# A nanobody against tRNA 2-thiouridine synthesizing protein E

The target was tRNA 2-thiouridine synthesizing protein E from Paucidesulfovibrio.

Target sequence: MATVEFNGKSFEVDEDGFLQSFDGWNPDWVEYVKEQEGIAEITDDHQKVIEFLQDYYKKNGIAPMVRILSKVTGFKLKQIYELFPSGPGKGACKMAGLPKPTGCV

Starting nanobody, numbered sequentially along its chain: EVQLVESGGGLVQAGGSLGLSCSASGLKYGSFAMGWYRQAPGKQREFVARILWSGYTYYADTVKGRFTISRDNAKNTVYLQMNSLKPEDTAVYYCSSEYGPSAEYWGQGTLVTVSS

In silico complex, binder last:
Amino acid sequence: MATVEFNGKSFEVDEDGFLQSFDGWNPDWVEYVKEQEGIAEITDDHQKVIEFLQDYYKKNGIAPMVRILSKVTGFKLKQIYELFPSGPGKGACKMAGLPKPTGCV
Amino acid sequence: EVQLVESGGGLVQAGGSLGLSCSASGLKYGSFAMGWYRQAPGKQREFVARILWSGYTYYADTVKGRFTISRDNAKNTVYLQMNSLKPEDTAVYYCSSEYGPSAEYWGQGTLVTVSS
């Protein structure tokens, strides 16, 4: 267990750098993960993926499978990797603030 | 610093129309959901409408068919078009911006008064 300090905010993370709880998420977490991923800017397409992941997690308590993410957003797996270099799990789900142990991996 | 600024409130006759807008500033990214709540004197704040960044809209039953929410993602601005206004719509209208697990930001409110 560790704490990340970024933009004057503290984030409790697990050994793989995921938030311990979704309740710890705020917009500065997106900026932190953006820098870790080397993403130049967060685009409309990034926001579409993040919005869906958070909405799905709020309703179901788990992250969606990649097939569901692709179907709803319309982005194929290749496009998800273009948006999030570390992929749907370590990239997109992490940026969305979802805890590690389920889905998207 | 994040600020939500409502505008467009005022006095209007029953049956009339009024447009509200809410501009968000200080956000690093656009809000994922923006919306409107209202609070009449002596009552609890109640949901009016919400629009997701993706364009999906939600309305309270009491305003369906009369109110329309829309947004301009490039400007981080949300609009509420209120038609067929009734005295029961009199309230302070609050803009909200929701990110992640809970709503983090609220405006100061704009008063809408509907006279009979």

All structures and binding effects here came from a prediction model, and none was measured in a laboratory.

## The CDR3 loop

The first mutant, Gly100Leu, was a poorer predicted binder than the starting nanobody. The binder's Gly100 had made a backbone hydrogen bond to the target's Lys58, and with leucine there the model could not place the nanobody with confidence. Glycine allows backbone shapes that leucine resists, which may have mattered in this sequence.

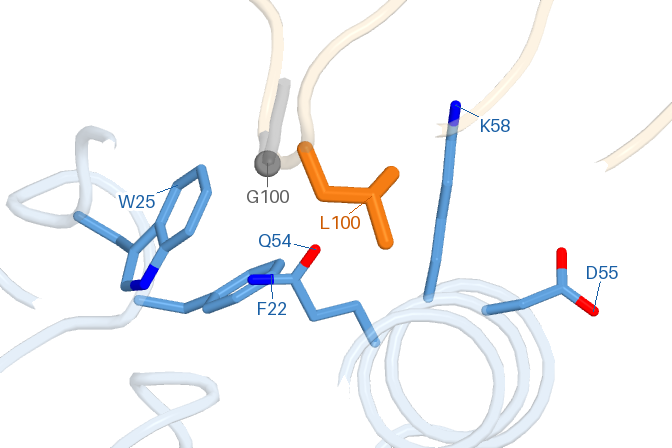
Gly100Leu near the target's Phe22, Gln54 and Lys58, with the old side chain gray, the new one orange and target residues blue. Here and below, any dashes link polar atoms that lie close in one sampled model; the text counts only contacts that most of the models share.

Tyr99Val, Pro101Glu and Tyr105Ile together were predicted to be deleterious. In the binder, Tyr99 had rested against the target's Trp25 and Pro27, Pro101 lay on the target's Phe22, Asp23 and Trp25, and Tyr105 made no lasting contact. No reliable complex emerged. Glutamate seems ill suited to aromatic rings and an aspartate, though the three swaps could not be judged separately.

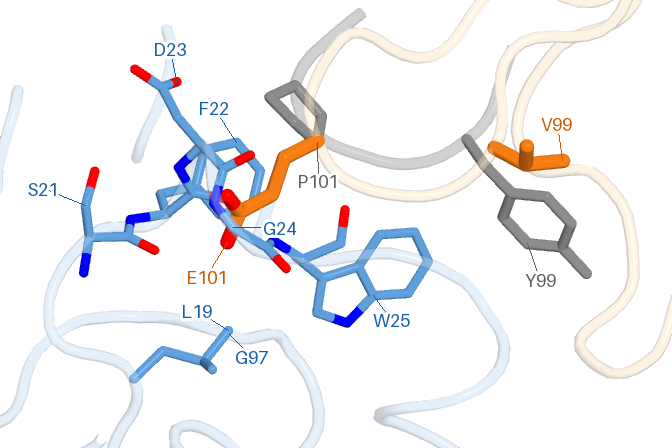
Pro101Glu and Tyr99Val overlaid on the earlier pose, near the target's Phe22, Asp23 and Trp25.

With Gly100Glu and Glu104Tyr, the nanobody was less likely to bind, by the model. The binder's Glu104 had no stable partner to lose, and a glutamate at 100 might in principle have paired with the target's Lys58. The pose was too uncertain to show any such pairing, and the starting sequence remained the working design.

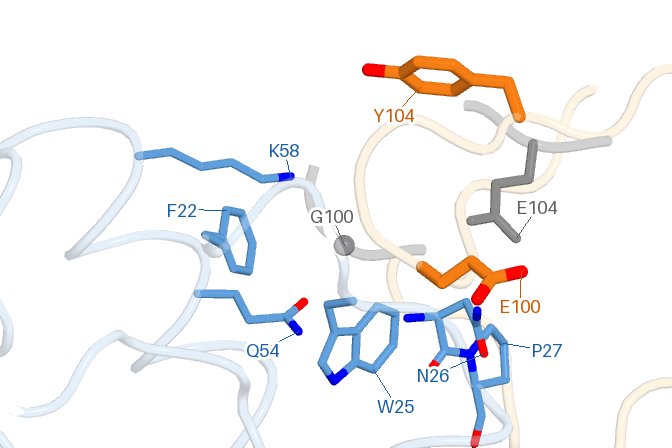
Glu104Tyr and Gly100Glu overlaid on the earlier pose, near the target's Trp25, Pro27 and Lys58.

## CDR1, CDR2 and the target's helices

Combining Lys28Arg, Leu52Asn and Trp53Phe gave a better predicted binder. In CDR1, Arg28 kept the salt bridge to the target's Asp28 and added packing against its Pro27. In CDR2, Asn52 lay against the target's Glu51 as leucine had, but offered a polar amide to that charged neighbor.

The binder's Phe53 preserved tryptophan's contacts with the target's Asp44 and Gln47 and its backbone hydrogen bond to Glu51, while also reaching the target's Lys48. The smaller ring may have fitted the helix more closely, but no swap could take sole credit. All three entered the working design.

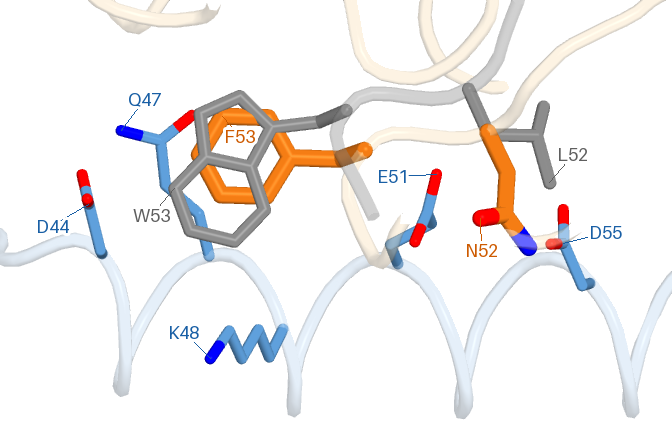
Trp53Phe and Leu52Asn beside the target's Asp44, Gln47, Lys48 and Glu51.

The pair Tyr29Leu and Phe32Ile was predicted to be strongly deleterious. The binder's Tyr29 had nestled among the target's Pro27, Val30, Glu31 and Ile42, hydrogen bonding to Glu31 and, through its backbone, to Gln47. The binder's Phe32 had leaned on the target's Trp25. No dependable pose remained, perhaps because aliphatic side chains supplied neither the flat rings nor tyrosine's hydroxyl.

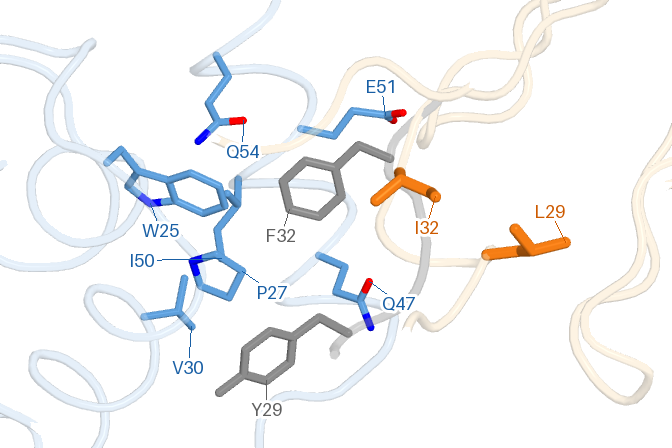
Tyr29Leu and Phe32Ile overlaid on the earlier pose, near the target's Trp25, Pro27, Val30 and Gln47.

Phe53Leu with Pro101Tyr made a much poorer predicted binder. One swap removed the ring lying along the target's Asp44, Gln47 and Lys48, while the other put a bulky group where proline had met the target's Phe22, Asp23 and Trp25. Either could have been why the model found no convincing arrangement.

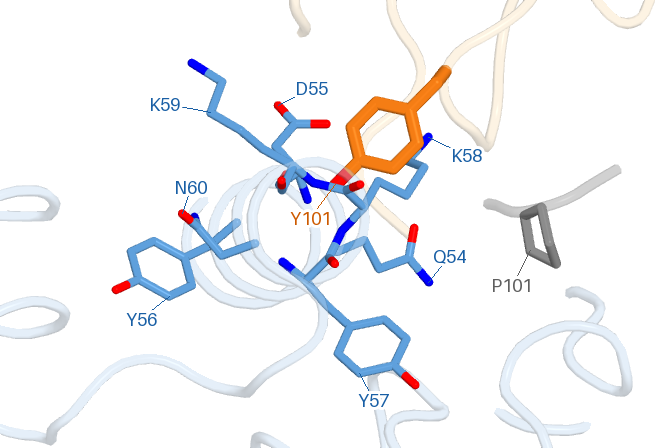
Pro101Tyr overlaid on the earlier pose, near the target's Gln54, Asp55 and Lys58.

A mutant carrying Tyr29Val, Phe53Leu and Tyr99Phe was less likely to bind, by the model, and its placement was uncertain. Phenylalanine at 99 retained a ring that could face the target's Trp25 and Pro27. Losing the aromatic side chains at binder positions 29 and 53 therefore looked the likelier cause.

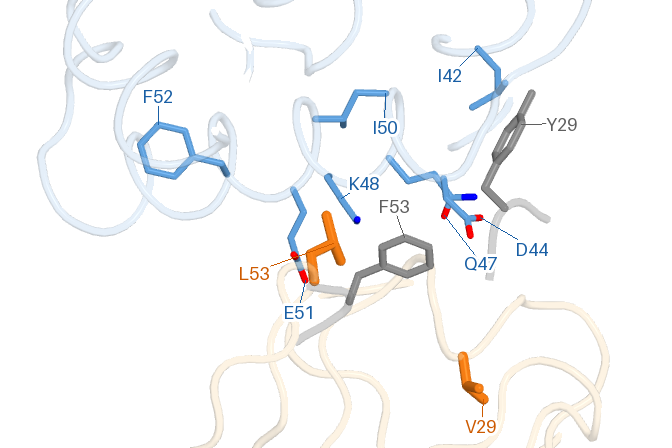
Phe53Leu and Tyr29Val overlaid on the earlier pose, near the target's Ile42, Asp44, Gln47 and Lys48.

## CDR3 and its neighboring loops

Gly100Leu, now made on the working design with Arg28, Asn52 and Phe53, was predicted to be strongly beneficial. Where glycine had offered a backbone hydrogen bond to the target's Lys58, leucine packed against the target's Phe22, Gln54 and Lys58. A branched hydrocarbon suits an aromatic ring and the nonpolar stems of glutamine and lysine.

This same swap had hurt the starting sequence, so its value depended on context. Possibly the CDR1 and CDR2 changes seated the nanobody so that leucine could fit. Leu100 joined the working design.

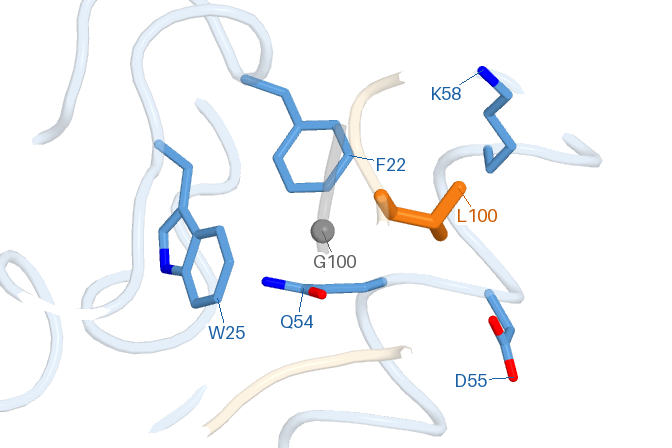
Gly100Leu among the target's Phe22, Trp25, Gln54 and Lys58.

Phe32Trp plus Pro101Val left the nanobody far less likely to bind, by the model. By then the binder's Phe32 only grazed the target's Gln47, while Pro101 still covered the target's Phe22, Asp23 and Trp25. With no trustworthy pose, crowding by tryptophan and loss of proline's rigidity were both plausible explanations.

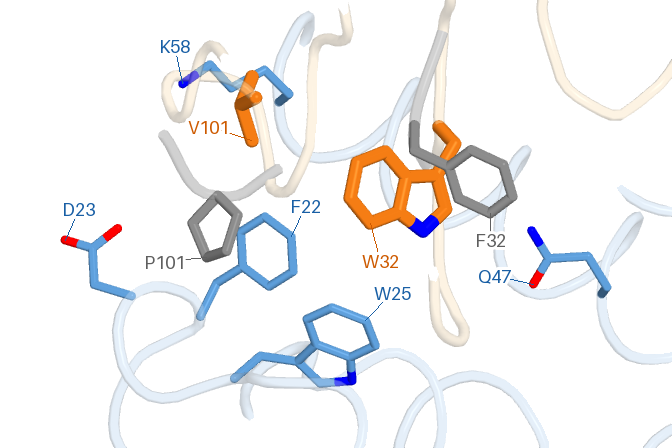
Pro101Val and Phe32Trp overlaid on the earlier pose, near the target's Phe22, Trp25 and Gln47.

Arg28Lys, Asn52Leu and Leu100Gly restored three starting residues and produced a much poorer predicted binder. Lys28 touched the target's Glu31 in place of arginine's contacts with Pro27 and Asp28. Leu52 could not make the hydrogen bond that Asn52 had by then formed with the target's Glu51. Gly100 traded leucine's packing for backbone hydrogen bonds to the target's Gln54 and Lys58.

CDR1 contacts shifted too. The binder's Phe32 gained packing on the target's Trp25, Gln47 and Ile50, while the binder's Tyr29, Gly30 and Ser31 each lost contact with part of the target. The gains evidently did not offset the losses.

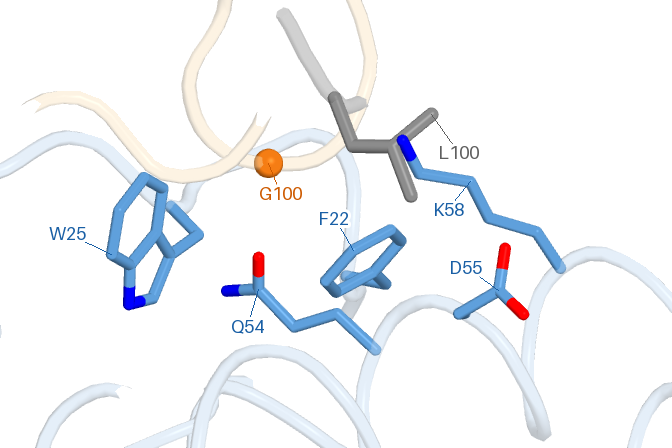
Leu100Gly beside the target's Phe22, Gln54 and Lys58.

The model rated Tyr29Asn, Tyr56Trp and Pro101Phe as strongly deleterious together and settled on no clear pose. The binder's Tyr56 had only brushed the target's Val72, whereas Tyr29 and Pro101 were well embedded, both touching the target's Trp25. Asparagine was probably too small to replace tyrosine, and phenylalanine may have been too large for proline's place.

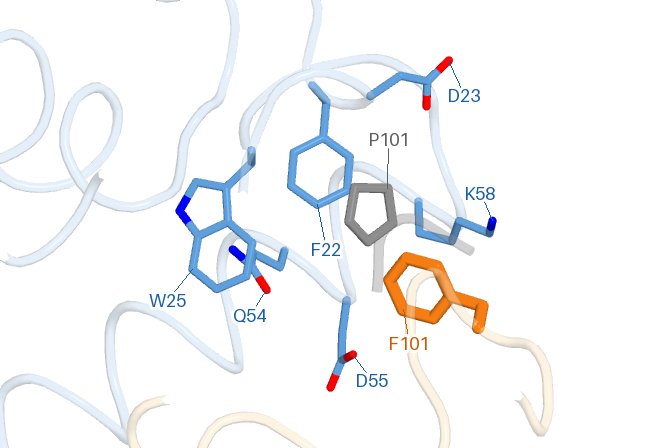
Pro101Phe overlaid on the earlier pose, near the target's Phe22, Asp23 and Trp25.

## Around the target's Glu51

Ser54Gly with Tyr56Arg yielded a far poorer predicted binder, without a well-defined pose. The binder's Ser54 had hydrogen bonded to the target's Glu51 through both backbone and side chain. Glycine removed the hydroxyl and may have loosened the loop, although arginine near the target's hydrophobic Val72 could also have contributed.

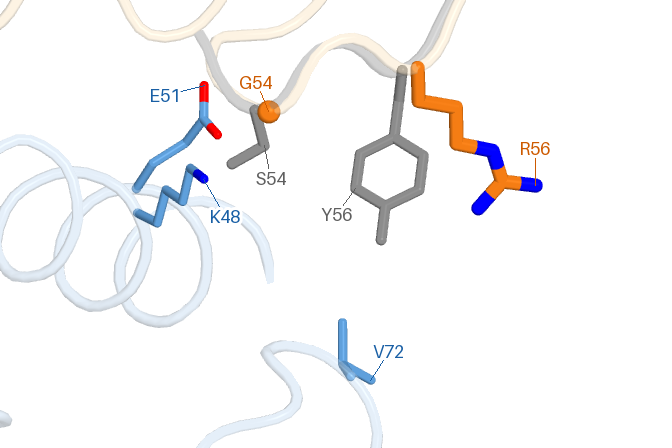
Ser54Gly and Tyr56Arg overlaid on the earlier pose, near the target's Lys48, Glu51 and Val72.

Tyr29Gln, Asn52Tyr and Tyr99Met made binding much less likely, by the model. The swaps removed the binder's ring near the target's Val30 and Ile42, enlarged its partner for the target's Glu51, and replaced its ring over the target's Trp25 and Pro27. The complex was too uncertain to apportion blame, though it echoed the other mutants lacking Tyr29.

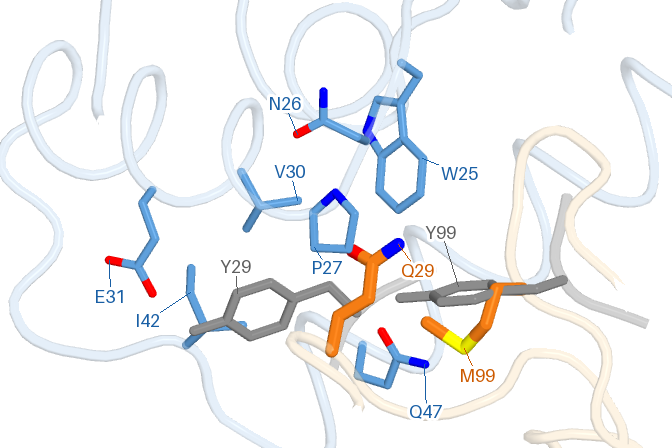
Tyr29Gln and Tyr99Met overlaid on the earlier pose, near the target's Trp25, Pro27, Val30 and Ile42.

Asn52Gln and Ser54Trp were predicted to be highly deleterious as a pair. The longer Gln52 hydrogen bonded to the target's Asp55 instead of Glu51, and Trp54 merely lay against Glu51 where serine had made hydrogen bonds. The binder's Phe53 also lost touch with the target's Lys48. This suggested that the glutamate was best served by short, precisely placed donors.

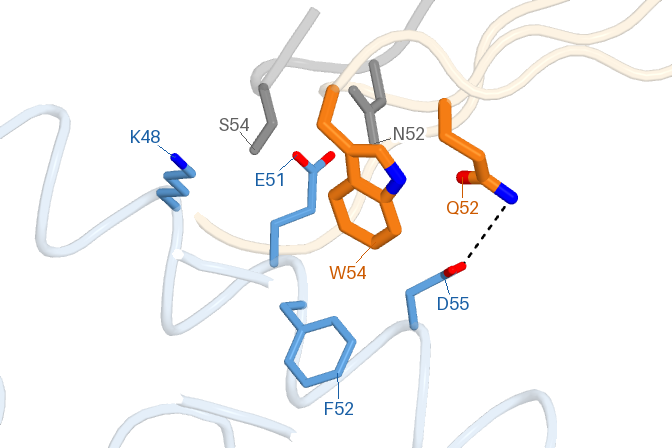
Ser54Trp and Asn52Gln beside the target's Lys48, Glu51 and Asp55.

## The end of CDR1 and the start of CDR3

Ala33Pro was predicted to be about neutral. Neither alanine nor proline at this binder position made consistent contact with the target, which fitted the lack of effect. The working design kept alanine.

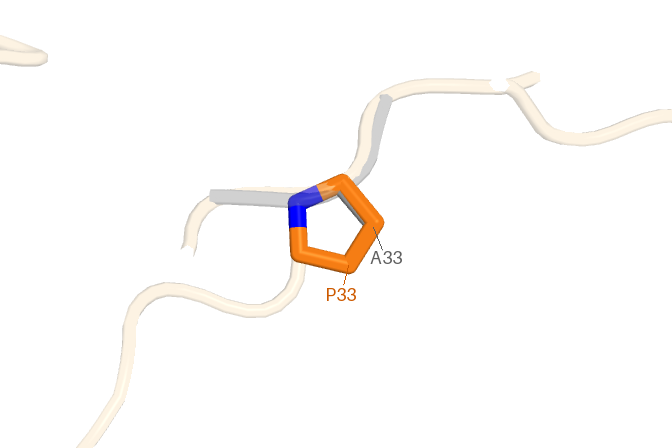
Ala33Pro, with no target residue close enough to be drawn.

Pairing Ala33Pro with Tyr99Gln gave a better predicted binder, and both swaps were carried forward. Pro33 again made no regular contact. Gln99 only skimmed the target's Trp25 and Pro27, where tyrosine had packed, and the binder's Arg28 lost its packing on Pro27 as well. These contacts did not explain the gain. Since proline alone had been neutral, the result pointed to glutamine, either by itself or in concert with proline.

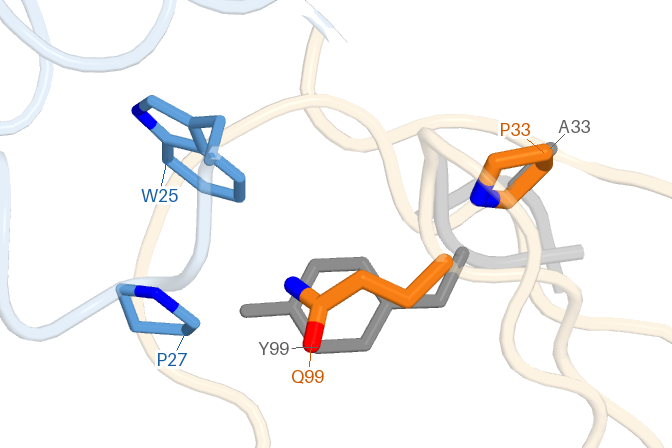
Tyr99Gln and Ala33Pro, shown with the target's Trp25 and Pro27.

## The whole interface

That mutant was the best design overall, a far better predicted binder than the start, with a confidently modelled interface. It carried Lys28Arg, Ala33Pro, Leu52Asn, Trp53Phe, Tyr99Gln and Gly100Leu.

Final sequence: EVQLVESGGGLVQAGGSLGLSCSASGLRYGSFPMGWYRQAPGKQREFVARINFSGYTYYADTVKGRFTISRDNAKNTVYLQMNSLKPEDTAVYYCSSEQLPSAEYWGQGTLVTVSS

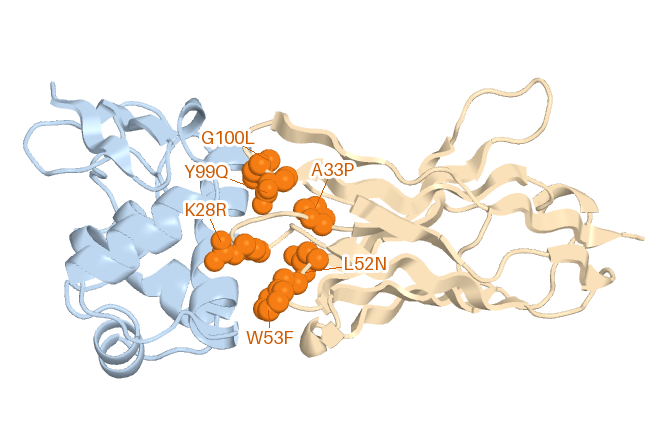
The final complex, with the target pale blue, the binder pale orange and side chains that differ from the start as orange spheres.

In CDR1, the predictions favored tyrosine at binder position 29, its ring against the target's Trp25, Pro27, Val30 and Ile42 and its hydroxyl available to Glu31. They favored arginine at 28, whose salt bridge in the final model was to the target's Glu31. The binder's Gly30 and Ser31 added hydrogen bonds to the target's Gln47, Gln54 and Asp55.

In CDR2, they favored short hydrogen bond donors, Asn52 and Ser54, for the target's Glu51, with the ring of Phe53 between them lying along the target's Asp44, Gln47 and Lys48. In CDR3, they favored compact nonpolar residues, Leu100 and Pro101, around the target's Phe22, though leucine helped only after the changes at 28, 52 and 53. Position 99 needed no ring, at least with glutamine there and proline at 33.

The predictions argued against replacing the binder's Tyr29 or Pro101, putting leucine at 53, removing the hydroxyl at 54, or enlarging 52 and 54. Each of those warnings came from mutants with several swaps, so the cost of any single one remained an inference.